# Side-chain swaps in a minibinder against a DUF3263 domain-containing protein

Target, a DUF3263 domain-containing protein from Actinomycetota: MALTEREKAILDFERGWWTEDGVKDVMLRERFSCSADEYYADLNRLLDHPDALAYDPLVVRRLQRARERRRQMRLDGASESGGLEA

Starting minibinder, 72 residues: SKEEIKELGMLQKVDELILMVEVATTEDDLKQIIEFFNFLKKKLPKMKVSKKFKKFIRKKFKKIKKEIKKLQ

Computed backbone of the complex, before any changes:
Amino acid sequence: MALTEREKAILDFERGWWTEDGVKDVMLRERFSCSADEYYADLNRLLDHPDALAYDPLVVRRLQRARERRRQMRLDGASESGGLEA
Amino acid sequence: SKEEIKELGMLQKVDELILMVEVATTEDDLKQIIEFFNFLKKKLPKMKVSKKFKKFIRKKFKKIKKEIKKLQ
Repeated sequence: MALTEREKAILDFERGWWTEDGVKDVMLRERFSCSADEYYADLNRLLDHPDALAYDPLVVRRLQRARERRRQMRLDGASESGGLEA
Repeated sequence: SKEEIKELGMLQKVDELILMVEVATTEDDLKQIIEFFNFLKKKLPKMKVSKKFKKFIRKKFKKIKKEIKKLQ
């Protein structure tokens, strides 16, 4: 399936939100007329879309890396309950 | 506080920039990174945040600049 217009707009927002003043979660709620939870659920699914990487490789690779780091921290915490480092 | 919110926003943007540098592979990636970095460098002195915070971010900018040079 090709990327929808909403999916493209989400990736475009992730590429450029840093140029604007304000809090990201407020911006995305206003721009997409949705909750932050809904936005990030959509974004998480979008990162697995087969066409996302080709649409904006740097944005998608950055977000996939961030997601991977969060998943790894959860797994390390579950395995090494006292091994957290500052 | 309004100052803490501004600091968190800048830290979030700096963290995103660091990730961009880490995953960059193309010349277009480098152009986007440099544009973002230059924007943040121009923004920081105008921010109404503590001098201590500005100094902290400038140290991060020095490390980021070195990493960007490795991509060039």

The site had two main parts. One was a helical stretch bearing the target's Trp17, Trp18 and Thr19, followed by an acidic loop. The other was a basic helical face with the target's Arg61, Arg62, Arg65 and Arg69, alongside its Leu58. The binder met them with helix 1, helix 2 and the connecting loop.

All structures and effects on binding described here came from computation, not experiment. Each candidate carried one or two swaps in the binder and was compared with the incumbent, the best design up to that point.

## The tryptophan pair and its surroundings

The first candidate was E16M+E35F. In helix 1, Glu16 had rested against the target's Trp17 and Arg62 and formed salt bridges with Lys24 and Arg62, but lay near the like-charged target Glu14. In helix 2, Glu35 had only grazed target Trp18. Engineered into the starting design, the pair greatly tightened predicted binding and gave the new incumbent.

Met16 touched the target's Trp17, Trp18 and Arg62, and Phe35 lay against Trp18. A flexible nonpolar chain probably suited this aromatic patch better than a carboxylate beside another acid, although this comparison could not divide the credit between the swaps.

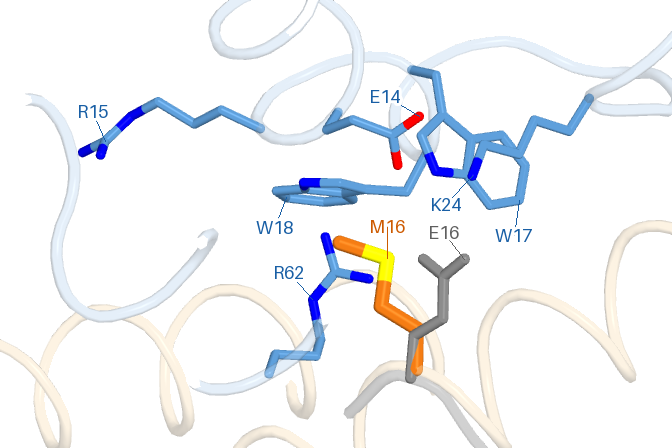
E16M, with the old side chain in gray, the new one in orange, and target Glu14, Arg15, Trp17, Trp18, Lys24 and Arg62 in blue. The close-ups each come from a single predicted structure, whose polar contacts are dashed; only those that persist from model to model count as bonds in the text.

L8M+F35W changed Leu8 of helix 1, which had touched target Val23, and Phe35, a neighbor of target Trp18. For predicted binding, the combination was detrimental, and it was set aside. Met8 kept its partner and Trp35 added target Thr19, but the binder's Lys13 lost its contact with target Trp17 and its hydrogen bond to the Trp18 backbone. The larger ring may have nudged the binder, though either swap could have been responsible.

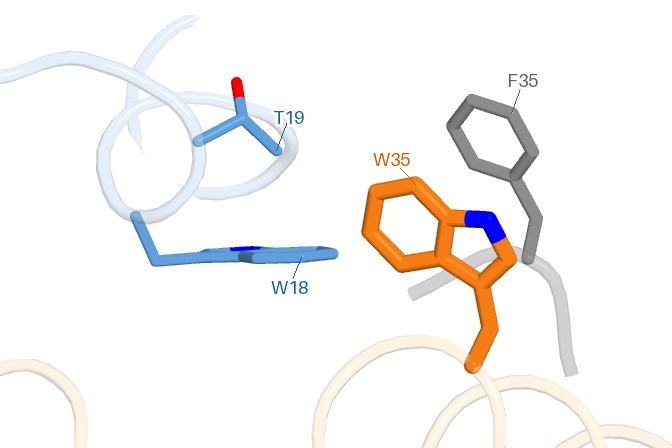
F35W beside target Trp18 and Thr19.

F36W enlarged a helix 2 ring that had leaned on target Trp18. With this swap, the modelled association seemed to deteriorate sharply, so Phe36 stayed. Trp36 reached the target's Trp18 and Thr19, and binder Met20 also met Trp18, but the binder's Phe35 and Phe39 both lost hold of that tryptophan. The indole apparently crowded out its own neighbors.

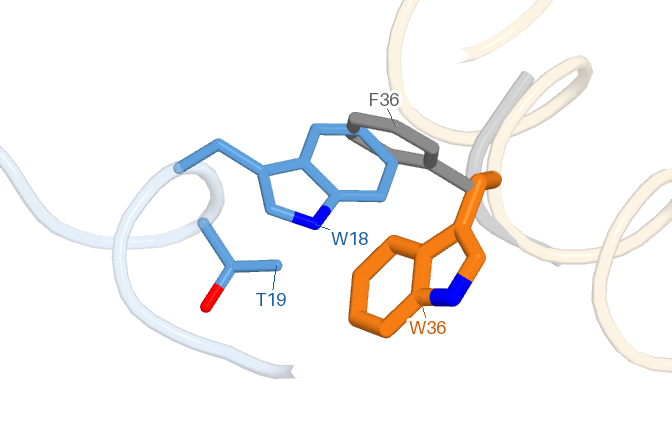
F36W with target Trp18 and Thr19.

L19Y+F39L altered both helices. Leu19, in helix 1, had lain against the target's Arg62, Arg65, Ala66 and Arg69, and Phe39, in helix 2, against its Trp18 and Thr19. When assessed, this candidate was predicted to underperform the incumbent by a wide margin and was discarded.

Tyr19 met target Glu85 instead of the arginines, and Leu39 merely brushed target Thr19. The binder's Glu22 also lost its salt bridge to target Arg65. A bulky tyrosine may have unseated helix 1, but its effect was not isolated.

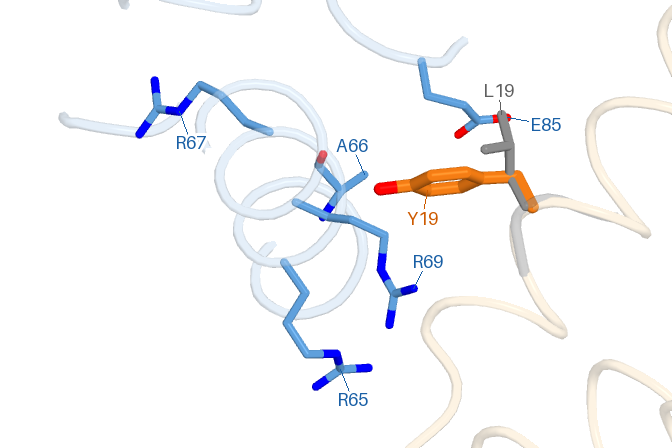
L19Y, with the old binder laid onto the new pose, among target Arg65, Ala66, Arg67, Arg69 and Glu85.

## The connecting loop

T25E replaced a loop threonine that had hydrogen-bonded to target Arg61. The variant was a keeper, predicted to bind better, and became the incumbent. Glu25 lay along the same arginine and formed a salt bridge with it. Charge pairing was one possible contribution, but the added contact from a longer side chain could also have explained the gain.

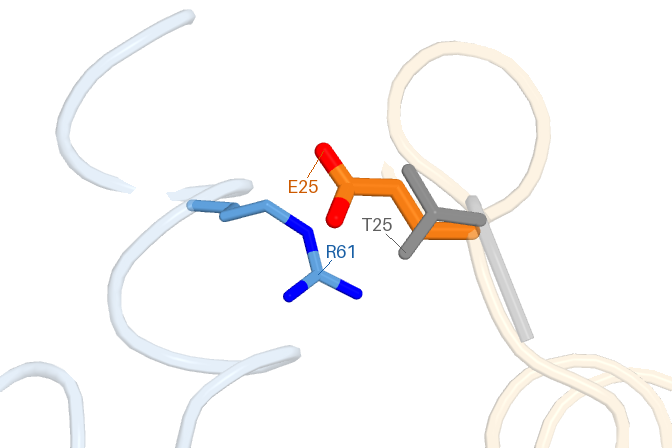
T25E next to target Arg61.

## Helix 2 against target Trp18

F36V put a small branched residue where phenylalanine had touched target Trp18. What it did to computed binding was improve it, and Val36 was carried forward. Valine still reached the tryptophan, so the contacts alone did not explain the gain. Together with F36W, the result suggested that space here was too tight for a large, rigid ring.

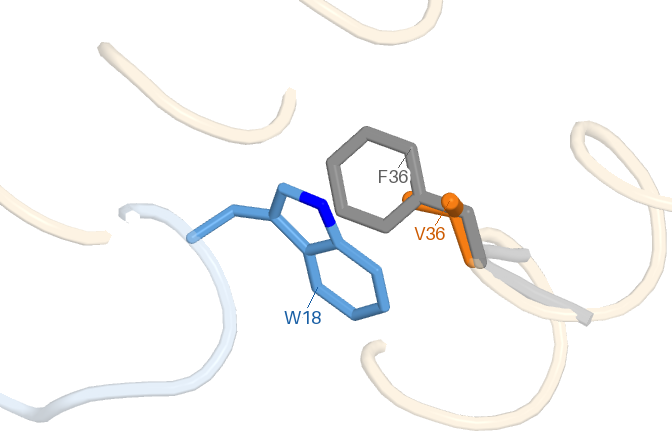
F36V facing target Trp18.

F35D exchanged another ring bordering target Trp18 for a short acid. Built into the incumbent, it left predicted binding about the same and was not adopted. Asp35 scarcely reached the tryptophan, and binder Met20 parted from target Leu58. Neither contact appeared to be worth much.

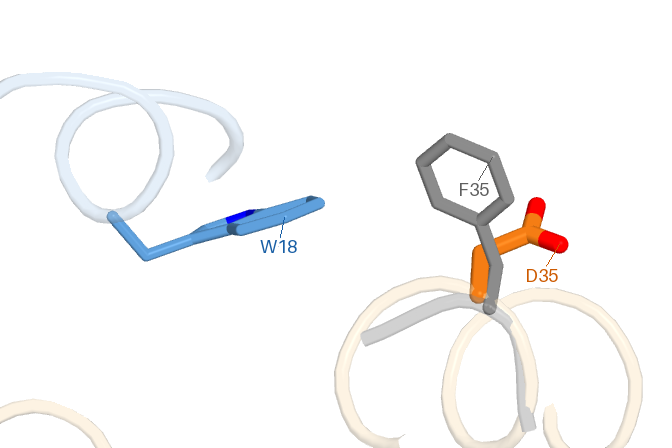
F35D beside target Trp18.

In V36M+F39A, both original residues had touched target Trp18, and Phe39 had also reached target Thr19. For modelled binding, the pair was neutral, and the incumbent stood. Met36 and Ala39 each contacted the tryptophan, while the threonine contact disappeared. The ring at position 39 may have been dispensable, or the flexible methionine may have offset its loss.

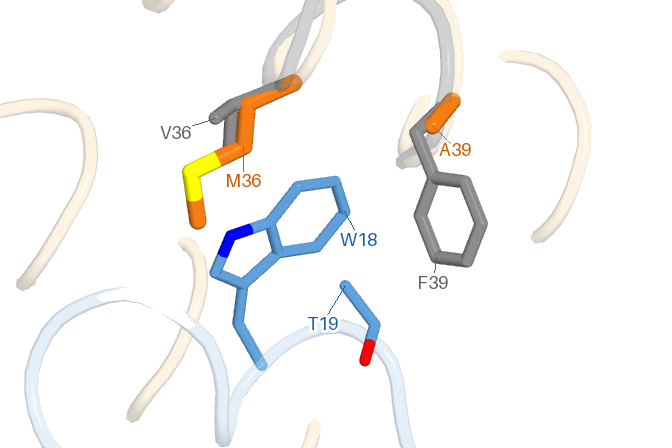
V36M+F39A with target Trp18 and Thr19.

F39Y added a hydroxyl to the ring spanning the target's Trp18 and Thr19. With it, the predicted association seemed to hold, and Phe39 was retained. Tyr39 stayed on the tryptophan and hydrogen-bonded to the threonine's backbone, while binder Met20 lost target Leu58. The new bond may simply have replaced one to water, for little net benefit.

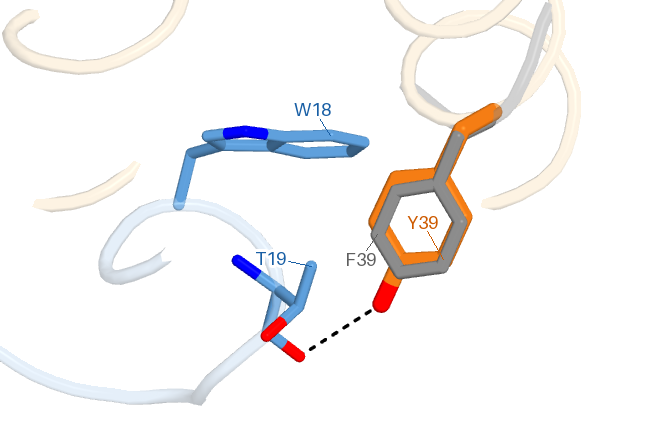
F39Y near target Trp18 and Thr19.

F35E restored the starting glutamate where Phe35 had flanked target Trp18. On assessment, the candidate was predicted to perform like the incumbent, which remained in place. Glu35 still lay against the tryptophan, although binder Met20 again left target Leu58. Since undoing E35F cost essentially nothing in this background, E16M had probably supplied most of the first candidate's gain.

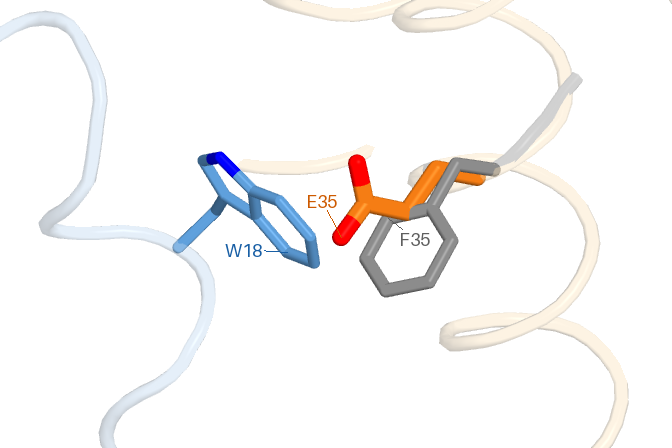
F35E alongside target Trp18.

## Both sides of the aromatic patch

M16I placed a beta-branched residue where methionine had spanned the target's Trp17, Trp18 and Arg62. This variant was one to drop, with far worse predicted binding. Ile16 kept the latter two partners but lost Trp17. The binder's Leu8, Gln12 and Lys13 each gave up an interaction too, although its Gln32 gained a hydrogen bond to target Arg15. Hydrophobicity alone seemed insufficient without methionine's reach and flexibility.

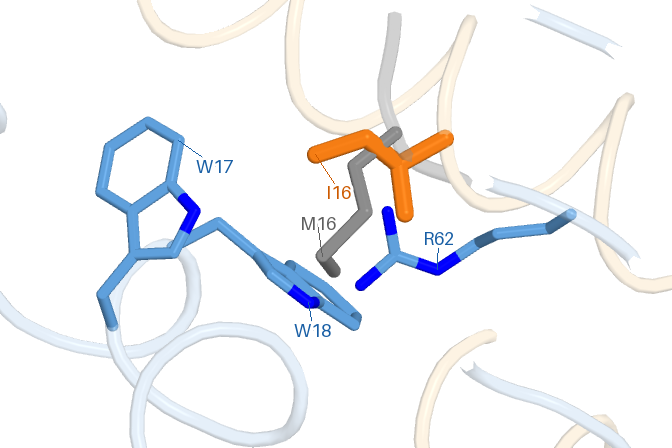
M16I among target Trp17, Trp18 and Arg62.

F35M traded the helix 2 ring beside target Trp18 for a flexible nonpolar chain. What this did to expected binding was essentially nothing, so Phe35 stayed. Met35 maintained the tryptophan contact. With two acids also tolerated, the position likely lay at the rim of the interface, where side-chain chemistry counted for little.

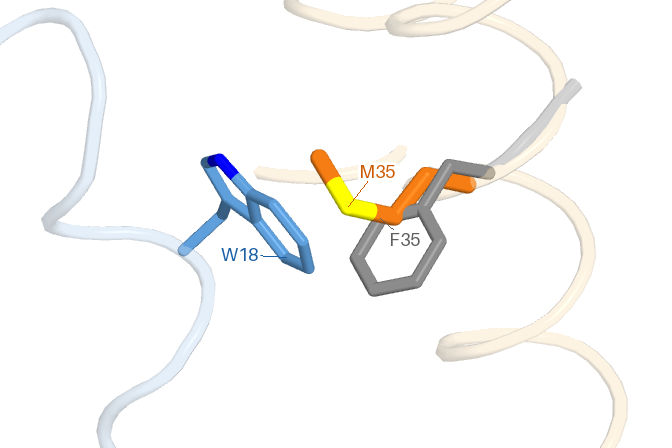
F35M next to target Trp18.

## Helix 2's far end and the arginine face

K43T removed the helix 2 lysine that had formed a salt bridge with Asp21 in the target's loop. Introduced into the incumbent, the swap preserved predicted binding but was not carried forward. Thr43 had no lasting contact with the target. Ion pairs open to water often add little net stability, which may have been the case here.

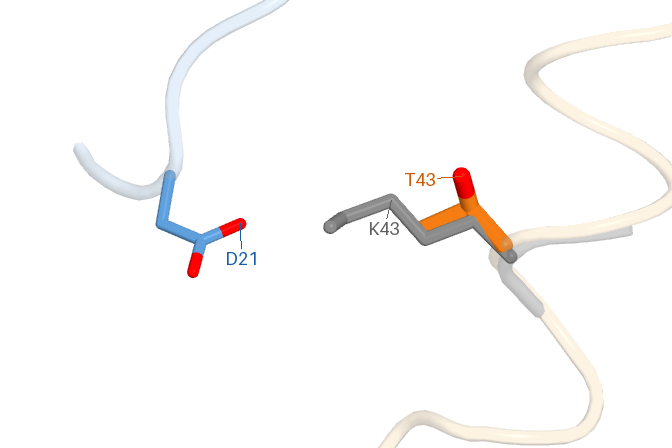
K43T with target Asp21.

F39I substituted an aliphatic chain for the ring that had covered the target's Trp18 and Thr19. For computed binding, it was neutral, leaving the incumbent unchanged. Ile39 touched only the tryptophan. Neither aromaticity nor the threonine contact appeared necessary at this position.

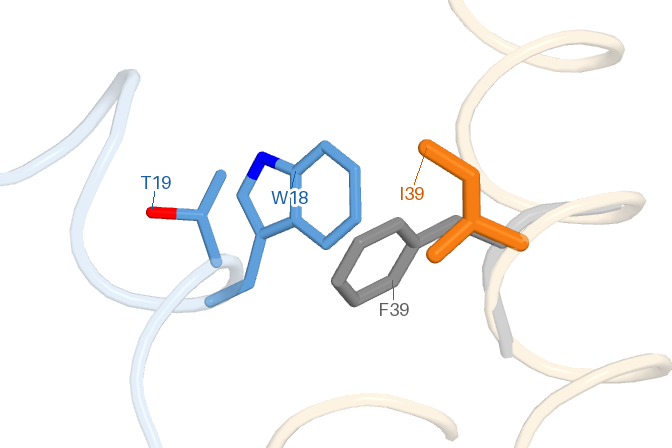
F39I beside target Trp18 and Thr19.

L19G+K43H changed Leu19, which by then touched the target's Arg62, Arg65 and Ala86, and Lys43, the partner of target Asp21. With both swaps, the modelled association seemed to hold, and neither was adopted. Gly19 only skimmed target Arg62, His43 hydrogen-bonded to the aspartate, and binder Met20 lost target Leu58. Unless the swaps offset each other, the leucine contributed less than its contacts suggested.

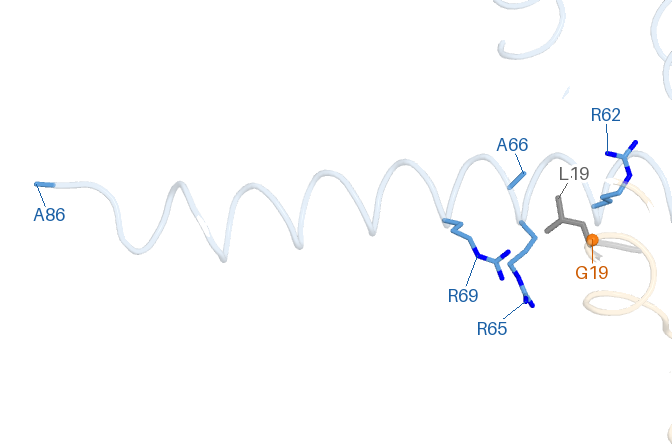
L19G opposite target Arg62, Arg65, Ala66, Arg69 and Ala86.

## Along helix 1 and into the loop

Q12Y replaced a helix 1 glutamine that had rested on target Trp17 and hydrogen-bonded to the backbone of target Lys24. When assessed, the candidate fell far below the incumbent in predicted binding and was rejected.

Tyr12 kept the tryptophan contact but not the hydrogen bond. The binder's Leu8 lost target Val23, its Lys13 lost the bond to the target's Glu20 backbone, and its Met16 lost target Trp17. New contacts elsewhere, including a salt bridge from binder Asp15 to target Arg69, did not compensate. The ring probably disturbed the fit against the target's loop.

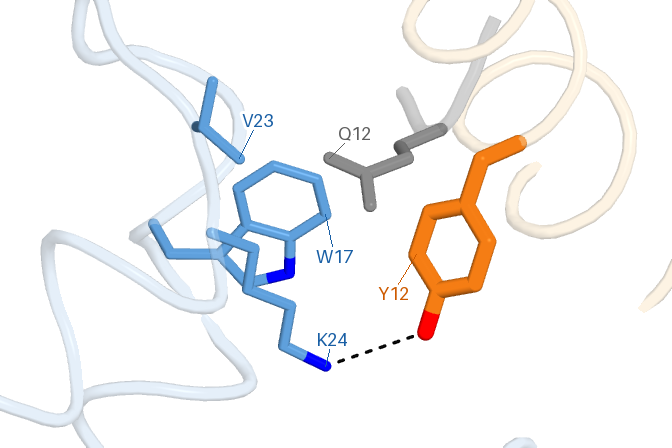
Q12Y with target Trp17, Val23 and Lys24.

M16Y put a ring in methionine's place among the target's Trp17, Trp18 and Arg62. The variant was dropped, as it was predicted to bind worse. Tyr16 retained all those partners and added hydrogen bonds to target Trp18 and the backbone of target Arg15. The contacts did not account for the decline, though fitting a rigid ring and its polar hydroxyl here may have carried a cost.

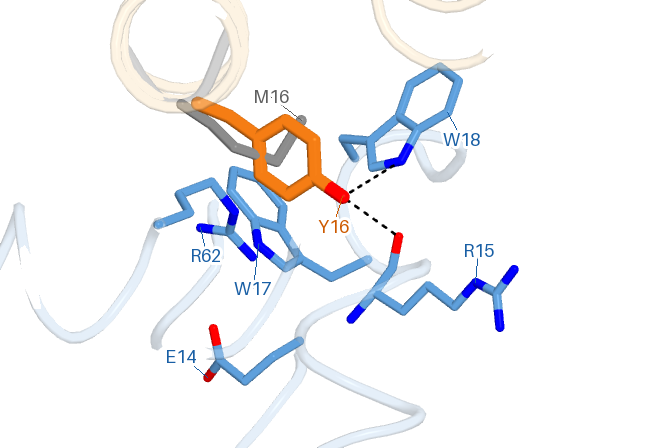
M16Y amid target Glu14, Arg15, Trp17, Trp18 and Arg62.

V23E introduced an acid late in helix 1, where the binder's Val23 had nestled among the target's Arg61, Arg62 and Arg65, with its backbone hydrogen-bonded to Arg61. What the swap did to predicted binding was reduce it, so valine stayed.

Glu23 touched the target's Ala66 and Arg69 instead, and its backbone bond moved to Arg65. Binder Leu19 lost the target's Arg62 and Arg65. Arginines have nonpolar stems as well as charged tips, and this spot seemed to favor a compact hydrophobic group against the stems.

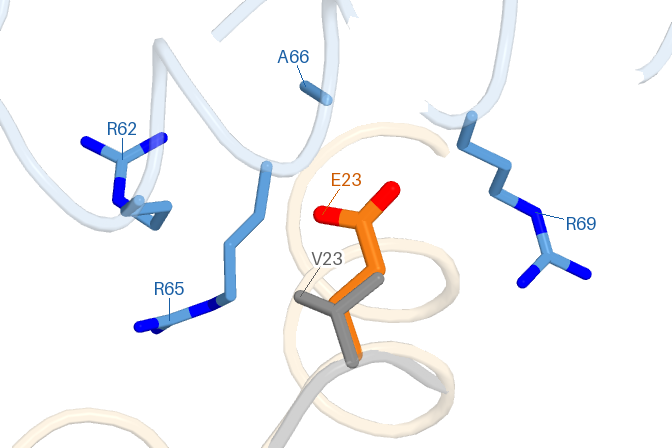
V23E, with the old binder laid onto the new pose, near target Arg62, Arg65, Ala66 and Arg69.

E25K reversed the charge of the loop residue that had lain along target Arg61 and formed a salt bridge with it. Engineered into the incumbent, it roughly preserved computed binding, and Glu25 was kept. Lys25 still rested against the arginine despite their like charges, while binder Met20 lost target Leu58. Side-chain length therefore looked a better explanation than charge for the earlier T25E gain.

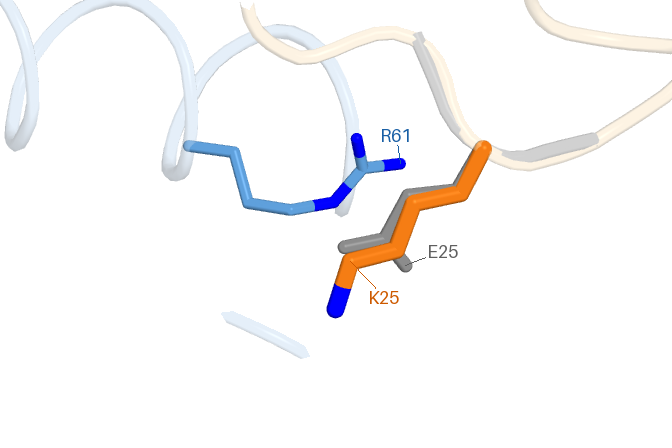
E25K beside target Arg61.

## The whole interface

The best design overall carried E16M+T25E+E35F+F36V. It was predicted to bind far better than the start, and its interface was modelled with confidence.

Final sequence: SKEEIKELGMLQKVDMLILMVEVAETEDDLKQIIFVFNFLKKKLPKMKVSKKFKKFIRKKFKKIKKEIKKLQ

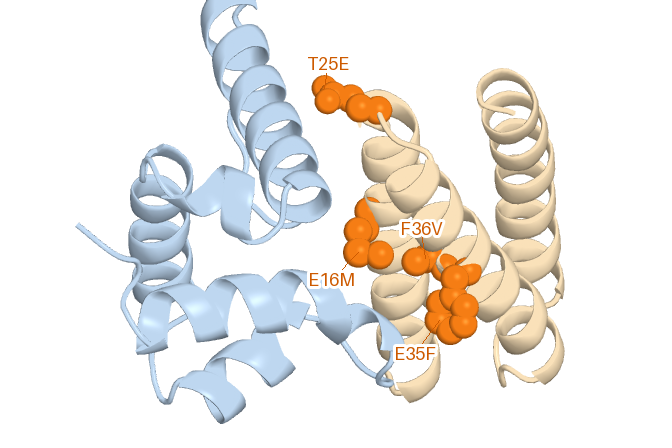
The final complex, with the target in pale blue, the binder in pale orange, and side chains that differ from the start as orange spheres.

The predictions favored a binder anchored through helix 1, with flexible, nonpolar Met16 between the target's tryptophans and Arg62. They also favored Gln12 bonded to the target's backbone and compact Val23 among its arginines. The binder's Lys13 was never swapped, but it lost interactions in several poorer candidates. Beyond helix 1, the preference was for a long side chain of either charge at position 25 and a modest aliphatic one, such as valine, at position 36.

Binder positions 35, 39 and 43 tolerated varied chemistry. The predictions argued against isoleucine or tyrosine at 16, tyrosine at 12, glutamate at 23 and large rings at 36. Glutamate at 16, tyrosine at 19 and tryptophan at 35 were also suspect, though that evidence involved paired swaps. Across these models, side chains that fitted without displacing their neighbors mattered more than added hydrogen bonds or salt bridges.